User: The target is a nucleotidyltransferase domain-containing protein from Burkholderiaceae.

Target sequence, possibly a single domain: MLKTFGFSEILHDALTPLASEIRLAFVYGSVAQNRDHAGSDVDLMIISDTLTYGQIMAALQPAEQALARPIQVTHYTIKEFLERKQQKHHFIAEVLHHPKLMIIGTEDDIDHTR

Starting antibody Fv, numbered sequentially along each chain: VH: EVKLVESGGDLVKPGGSLKLSCAASGFIFSYYWMSWVRQTPDKRLEWVATIDHDGDEKYYPDSVKGRFTISRDNAKNTLYLQMSSLKSEDTAMYYCARLKDHGFQTFVYWGQGTTVTVSS VL: DIELTQSPSSLTVTAGEKVTMSCKSSQSLRDPNDNKDILTWYQQKPGQPPKLLIYWASLRASGVPDRFTGSGSGRDFTLTISSVQAEDLAVYYCQNYLKGIITFGAGTKLELK

Reply: All structures and binding effects here are computational predictions, with no experimental measurements behind them.

User: Would VH Lys100Asn/Tyr109Leu bind more weakly or more strongly than the starting design?

Reply: Far more weakly, the prediction says. VH Lys100 originally hydrogen-bonds to the backbone of target Ile71, while VH Tyr109 packs and hydrogen-bonds with target Asp41. The variant has no reliable pose. Asparagine may be too short, and leucine lacks tyrosine's hydroxyl, but their effects cannot be separated.

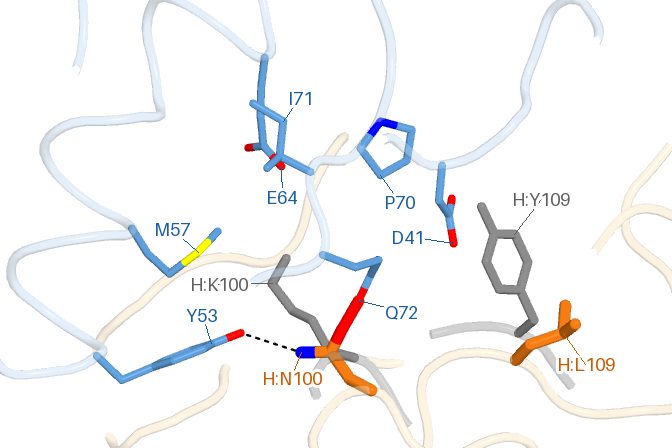
VH Lys100Asn/Tyr109Leu near target Asp41 and Ile71, with old side chains gray, new ones orange and target residues blue. Here and below, any dashes link polar atoms that lie close in one sampled model; the description keeps to bonds found in a majority of the models.

User: After VH Ile28Val/VL Tyr55Ile, does the antibody bind more or less avidly?

Reply: Less avidly, by prediction. In the starting design, VH Ile28 rests against target Gly29 and Ser30, and the framework residue VL Tyr55 against target Met57. Both replacements are smaller and might leave gaps, though the new pose is too uncertain to tell.

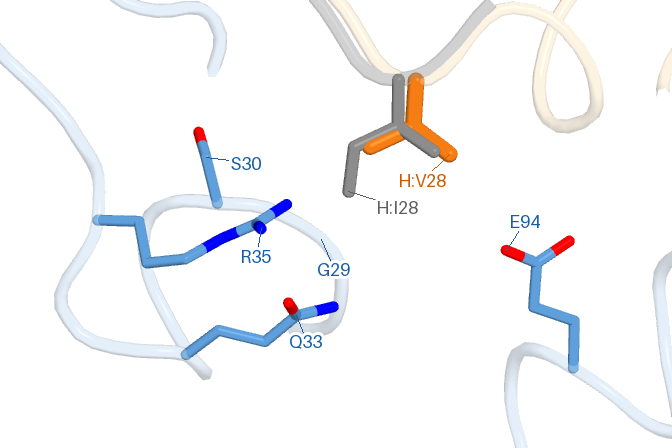
VH Ile28Val with target Gly29 and Ser30.

User: Would VH Lys100Glu/VL Tyr55Lys be a stronger or weaker candidate?

Reply: A much weaker one in the model, with no dependable pose. Glutamate cannot donate lysine's hydrogen bond to the target Ile71 backbone and might repel nearby target Glu64. VL 55 also loses the ring that lies against target Met57.

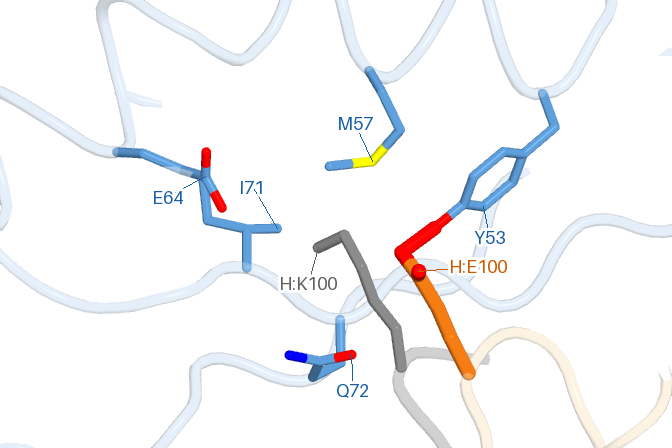
VH Lys100Glu with target Glu64 and Ile71.

User: What does VH Gly103Tyr do to binding?

Reply: It strengthens predicted binding, and this design becomes the current lead. The CDR-H3 glycine has no stable target contact, whereas tyrosine packs against target Tyr53 and hydrogen-bonds to the backbone of target His75. A ring with a polar tip seems well suited to this spot.

Elsewhere, VH Lys100 gains a salt bridge to target Glu64, VH Tyr32 meets target Gln72, and VH Phe104 meets target Gly54. VH Tyr31 loses its hydrogen bond to target Gln33, and VL Tyr55 leaves target Met57.

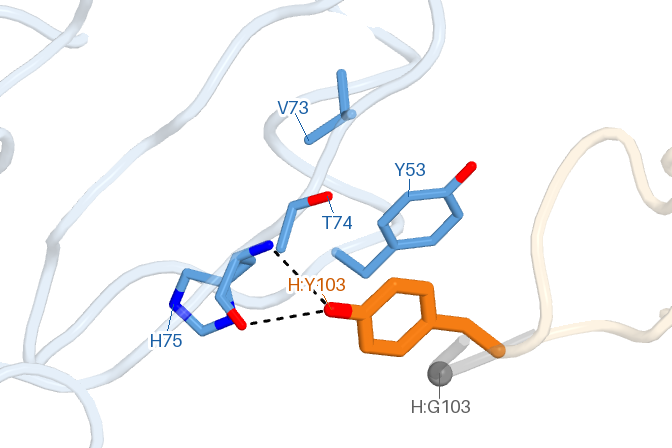
VH Gly103Tyr with target Tyr53 and His75.

User: Is VH His53Tyr/VL Tyr55His likely to hurt the interaction?

Reply: Yes, it is predicted to hurt. The new CDR-H2 tyrosine keeps histidine's contact with target Phe91 and adds target His89, but neighboring VH Asp54 loses its hydrogen bond to the Phe91 backbone. VL Tyr55, which in the current lead hydrogen-bonds to target Gln61 and Glu64, gives way to a histidine that only packs on target Met57. The lost bonds may outweigh the added packing.

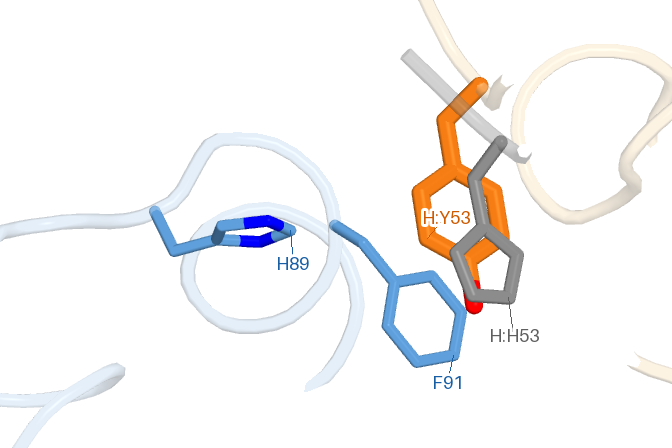
VH His53Tyr with target His89 and Phe91.

User: Does VH Tyr103Lys/VL Ser62Asn leave affinity intact?

Reply: No, computed affinity drops. Lysine still lies against target Tyr53 but lacks the hydrogen bond to the target His75 backbone, and VH Phe104 loses target Gly54. In CDR-L2, VL 62 goes from grazing target Ala68 to packing against target Arg69. Losing the tyrosine is a plausible cause, though it is not isolated here.

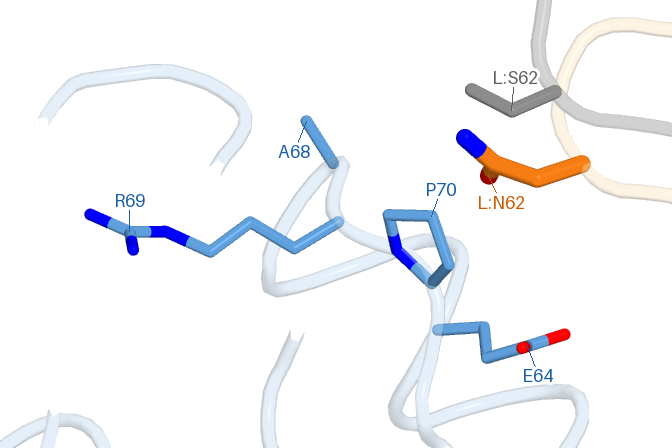
VL Ser62Asn with target Ala68 and Arg69.

User: Would VH Tyr31Arg/VL Tyr55Arg bind more weakly or more strongly than the current lead?

Reply: Far more weakly, by prediction, and without a trustworthy pose. VH Tyr31 in CDR-H1 sits against target Tyr28, Gly29, Phe91 and Val95, a largely nonpolar patch that probably suits a ring better than a charge. The other mutation removes the tyrosine that bonds to target Gln61 and Glu64.

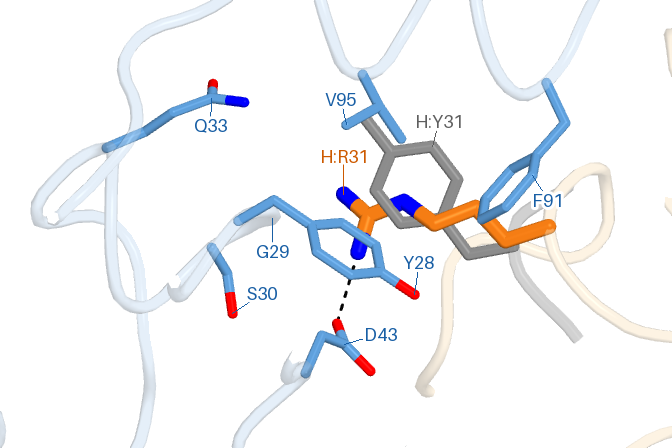
VH Tyr31Arg with target Tyr28, Gly29, Phe91 and Val95.

User: After VH His53Phe/VL Lys36Leu, is binding more or less avid?

Reply: More avid, the model suggests, so both mutations enter the current lead. Phenylalanine keeps the contact with target Phe91, plausibly a better nonpolar match than histidine, and VH Asp54 now packs there too. In CDR-L1, VL 36 shifts from brushing target Ala58 to brushing target Gly54. VH Asp101 loses a hydrogen bond to target Tyr53. Neither mutation can take the credit alone.

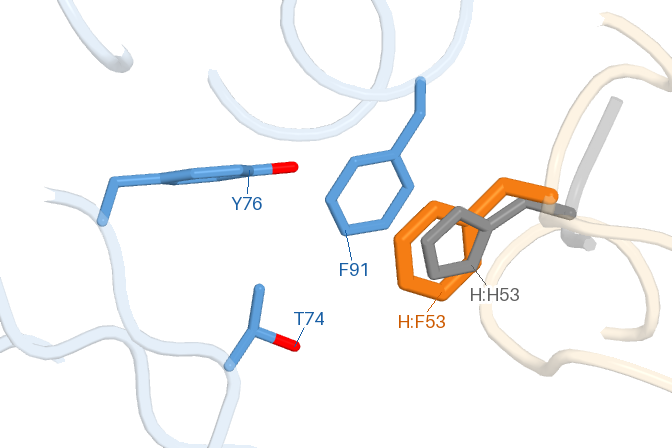
VH His53Phe with target Phe91.

User: Would VH Tyr103His/VL Asp34Leu be a stronger or weaker candidate?

Reply: Much weaker, as modelled, with no reliable pose. VL Asp34 in CDR-L1 hydrogen-bonds to target Thr52 and the backbone of target Gly54 and Gln55, at the start of a helix, where a negative charge is generally welcome. Leucine cannot make those bonds, and the shorter histidine at VH 103 may not reach target His75.

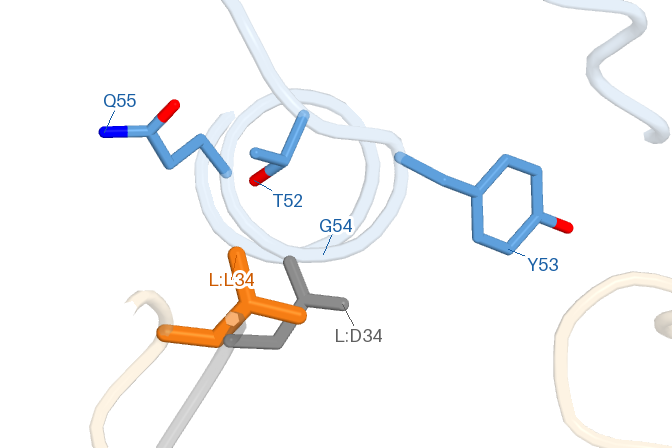
VL Asp34Leu with target Thr52, Gly54 and Gln55.

User: What does VH Tyr31Gln/Asp101Leu do to binding?

Reply: It sharply weakens predicted binding and leaves the pose unresolved. Glutamine offers no ring for the patch around target Tyr28 and Phe91. Leucine replaces a CDR-H3 aspartate that lies against target Tyr53, which might disturb the loop. Either could be responsible.

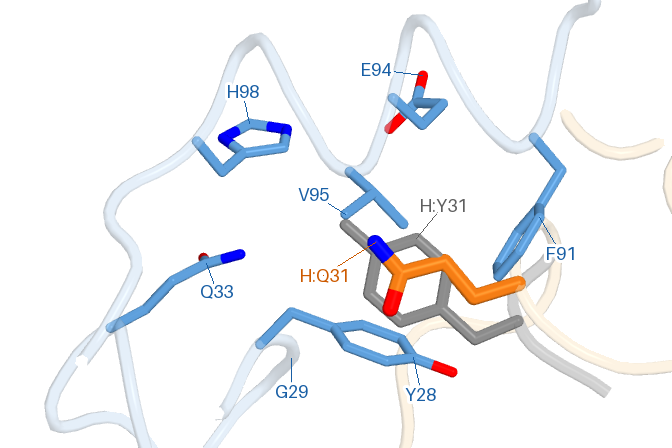
VH Tyr31Gln with target Tyr28, Phe91 and Val95.

User: Is VH Phe53Thr/Tyr103Gly likely to hurt the interaction?

Reply: Yes, it is predicted to hurt badly. Threonine still touches target Phe91, but VH Asp54 loses its packing and hydrogen bond there. Glycine gives up the contacts with target Tyr53 and His75, undoing a mutation that helps on its own. New hydrogen bonds from VH Lys100 to the target Ile71 backbone and from VH Asp101 to target Tyr53 apparently do not compensate.

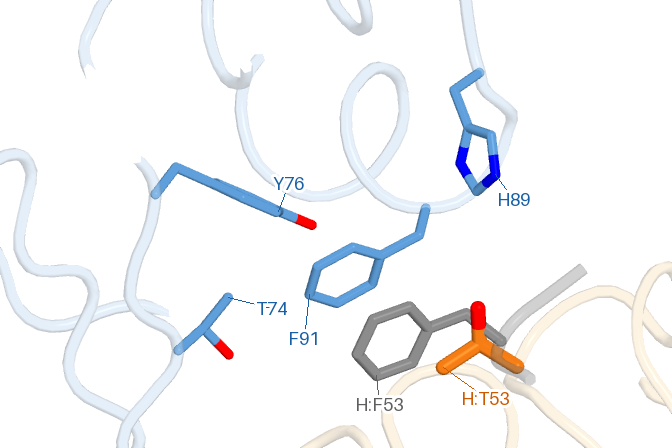
VH Phe53Thr with target Phe91.

User: Does VH Phe53Trp/VL Asp34Thr leave affinity intact?

Reply: No, computed affinity falls steeply. Tryptophan packs against target Phe91 as phenylalanine does, so the contacts reveal no problem there. Threonine stays against target Gly54 but loses aspartate's hydrogen bonds to target Thr52, Gly54 and Gln55, which seems the likelier cause.

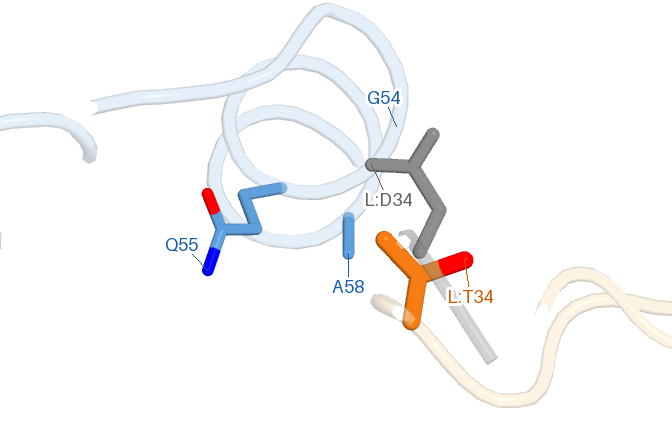
VL Asp34Thr with target Gly54 and Gln55, the old binder laid onto the new pose.

User: Would VL Leu59Phe bind more weakly or more strongly than the current lead?

Reply: Probably neither; the predictions are roughly equal, and the lead keeps its leucine. That CDR-L2 residue only skims target Gln61, while phenylalanine packs against it. VH Tyr103, VL Leu36 and VL Trp56 also gain packing, against target His75, Gly54 and Tyr53 respectively. The contacts do not explain why this brings no benefit.

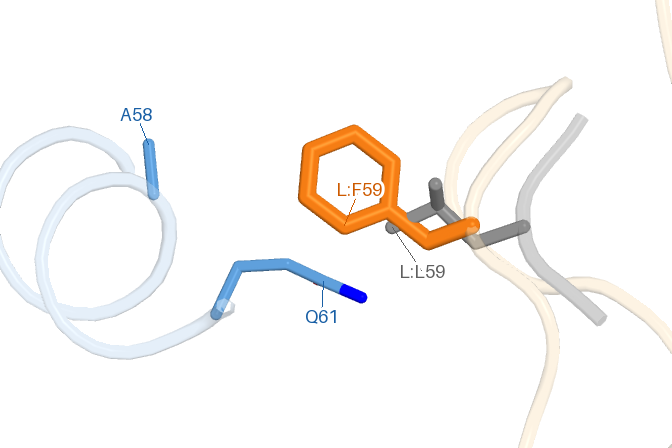
VL Leu59Phe with target Ala58 and Gln61.

User: After VH Tyr31Glu/Tyr32Trp, is binding more or less avid?

Reply: Far less avid in the model, with no credible pose. Glutamate puts a charge where VH Tyr31 covers the nonpolar patch. VH Tyr32 hydrogen-bonds to target Asp41 and Asp43 and rests on target Gln72, and the bulkier tryptophan may be unable to reproduce that arrangement.

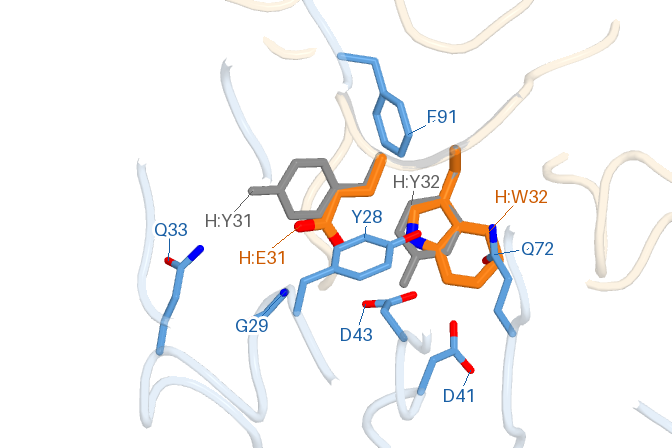
VH Tyr31Glu/Tyr32Trp with target Tyr28, Asp41, Asp43 and Phe91, the variant laid onto the earlier design's pose.

User: Would VH Tyr32Arg/Val108Leu be a stronger or weaker candidate?

Reply: Stronger, by prediction, and both mutations are kept. Arginine stays against target Gln72 and replaces tyrosine's hydrogen bonds with salt bridges to target Asp41 and Asp43. VL Tyr55 gains a hydrogen bond to target Gln61, while VH Glu1 loses its backbone bond to target His37. VH 108 has no lasting target contact before or after, so charge pairing is the likelier explanation, although leucine could help indirectly.

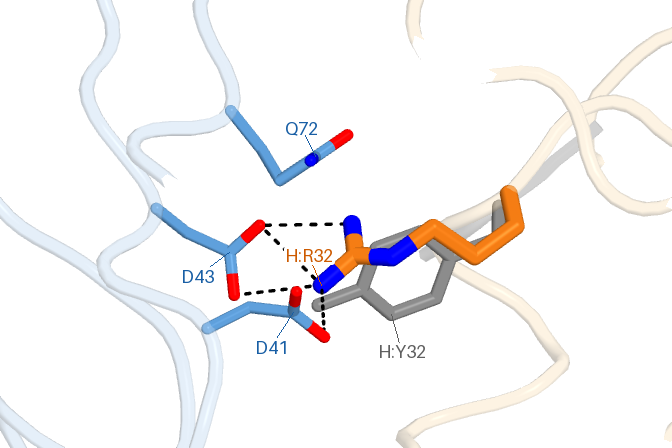
VH Tyr32Arg with target Asp41, Asp43 and Gln72.

User: Which design is best overall?

Reply: The one carrying VH Tyr32Arg/His53Phe/Gly103Tyr/Val108Leu and VL Lys36Leu. Its predicted binding is far better than the starting design's, and its modelled interface is moderately confident.

Its sequence is: VH: EVKLVESGGDLVKPGGSLKLSCAASGFIFSYRWMSWVRQTPDKRLEWVATIDFDGDEKYYPDSVKGRFTISRDNAKNTLYLQMSSLKSEDTAMYYCARLKDHYFQTFLYWGQGTTVTVSS VL: DIELTQSPSSLTVTAGEKVTMSCKSSQSLRDPNDNLDILTWYQQKPGQPPKLLIYWASLRASGVPDRFTGSGSGRDFTLTISSVQAEDLAVYYCQNYLKGIITFGAGTKLELK

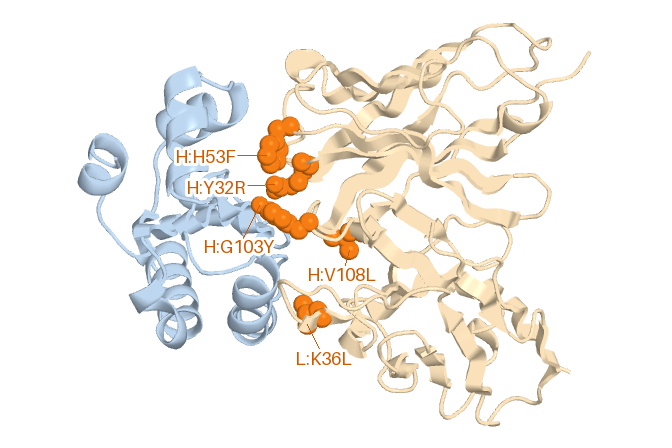
The final complex, with the target pale blue, the binder pale orange and side chains that differ from the start as orange spheres.

User: What does this target want from a binder?

Reply: The predictions favor aromatic rings on its nonpolar patches and matched polar groups beside them. The clearest case is tyrosine at VH 103, covering target Tyr53 alongside VH Phe104 and bonding to the target His75 backbone. Around target Phe91, they favor tyrosine at VH 31 and phenylalanine at VH 53, with VH Asp54 bonding to the backbone.

Target Asp41 and Asp43 appear to want positive charge, supplied by VH Arg32 and, at Asp41, VH Arg98. The helix beginning near target Thr52 suits aspartate at VL 34, with tyrosine at VL 55 reaching target Gln61 farther along.

The predictions argue against replacing VH Tyr31, VH Tyr103, VL Asp34 or VL Tyr55, and against putting asparagine or glutamate at VH 100, though that evidence comes mostly from paired mutations. Extra bulk at VL 59 brings no predicted gain.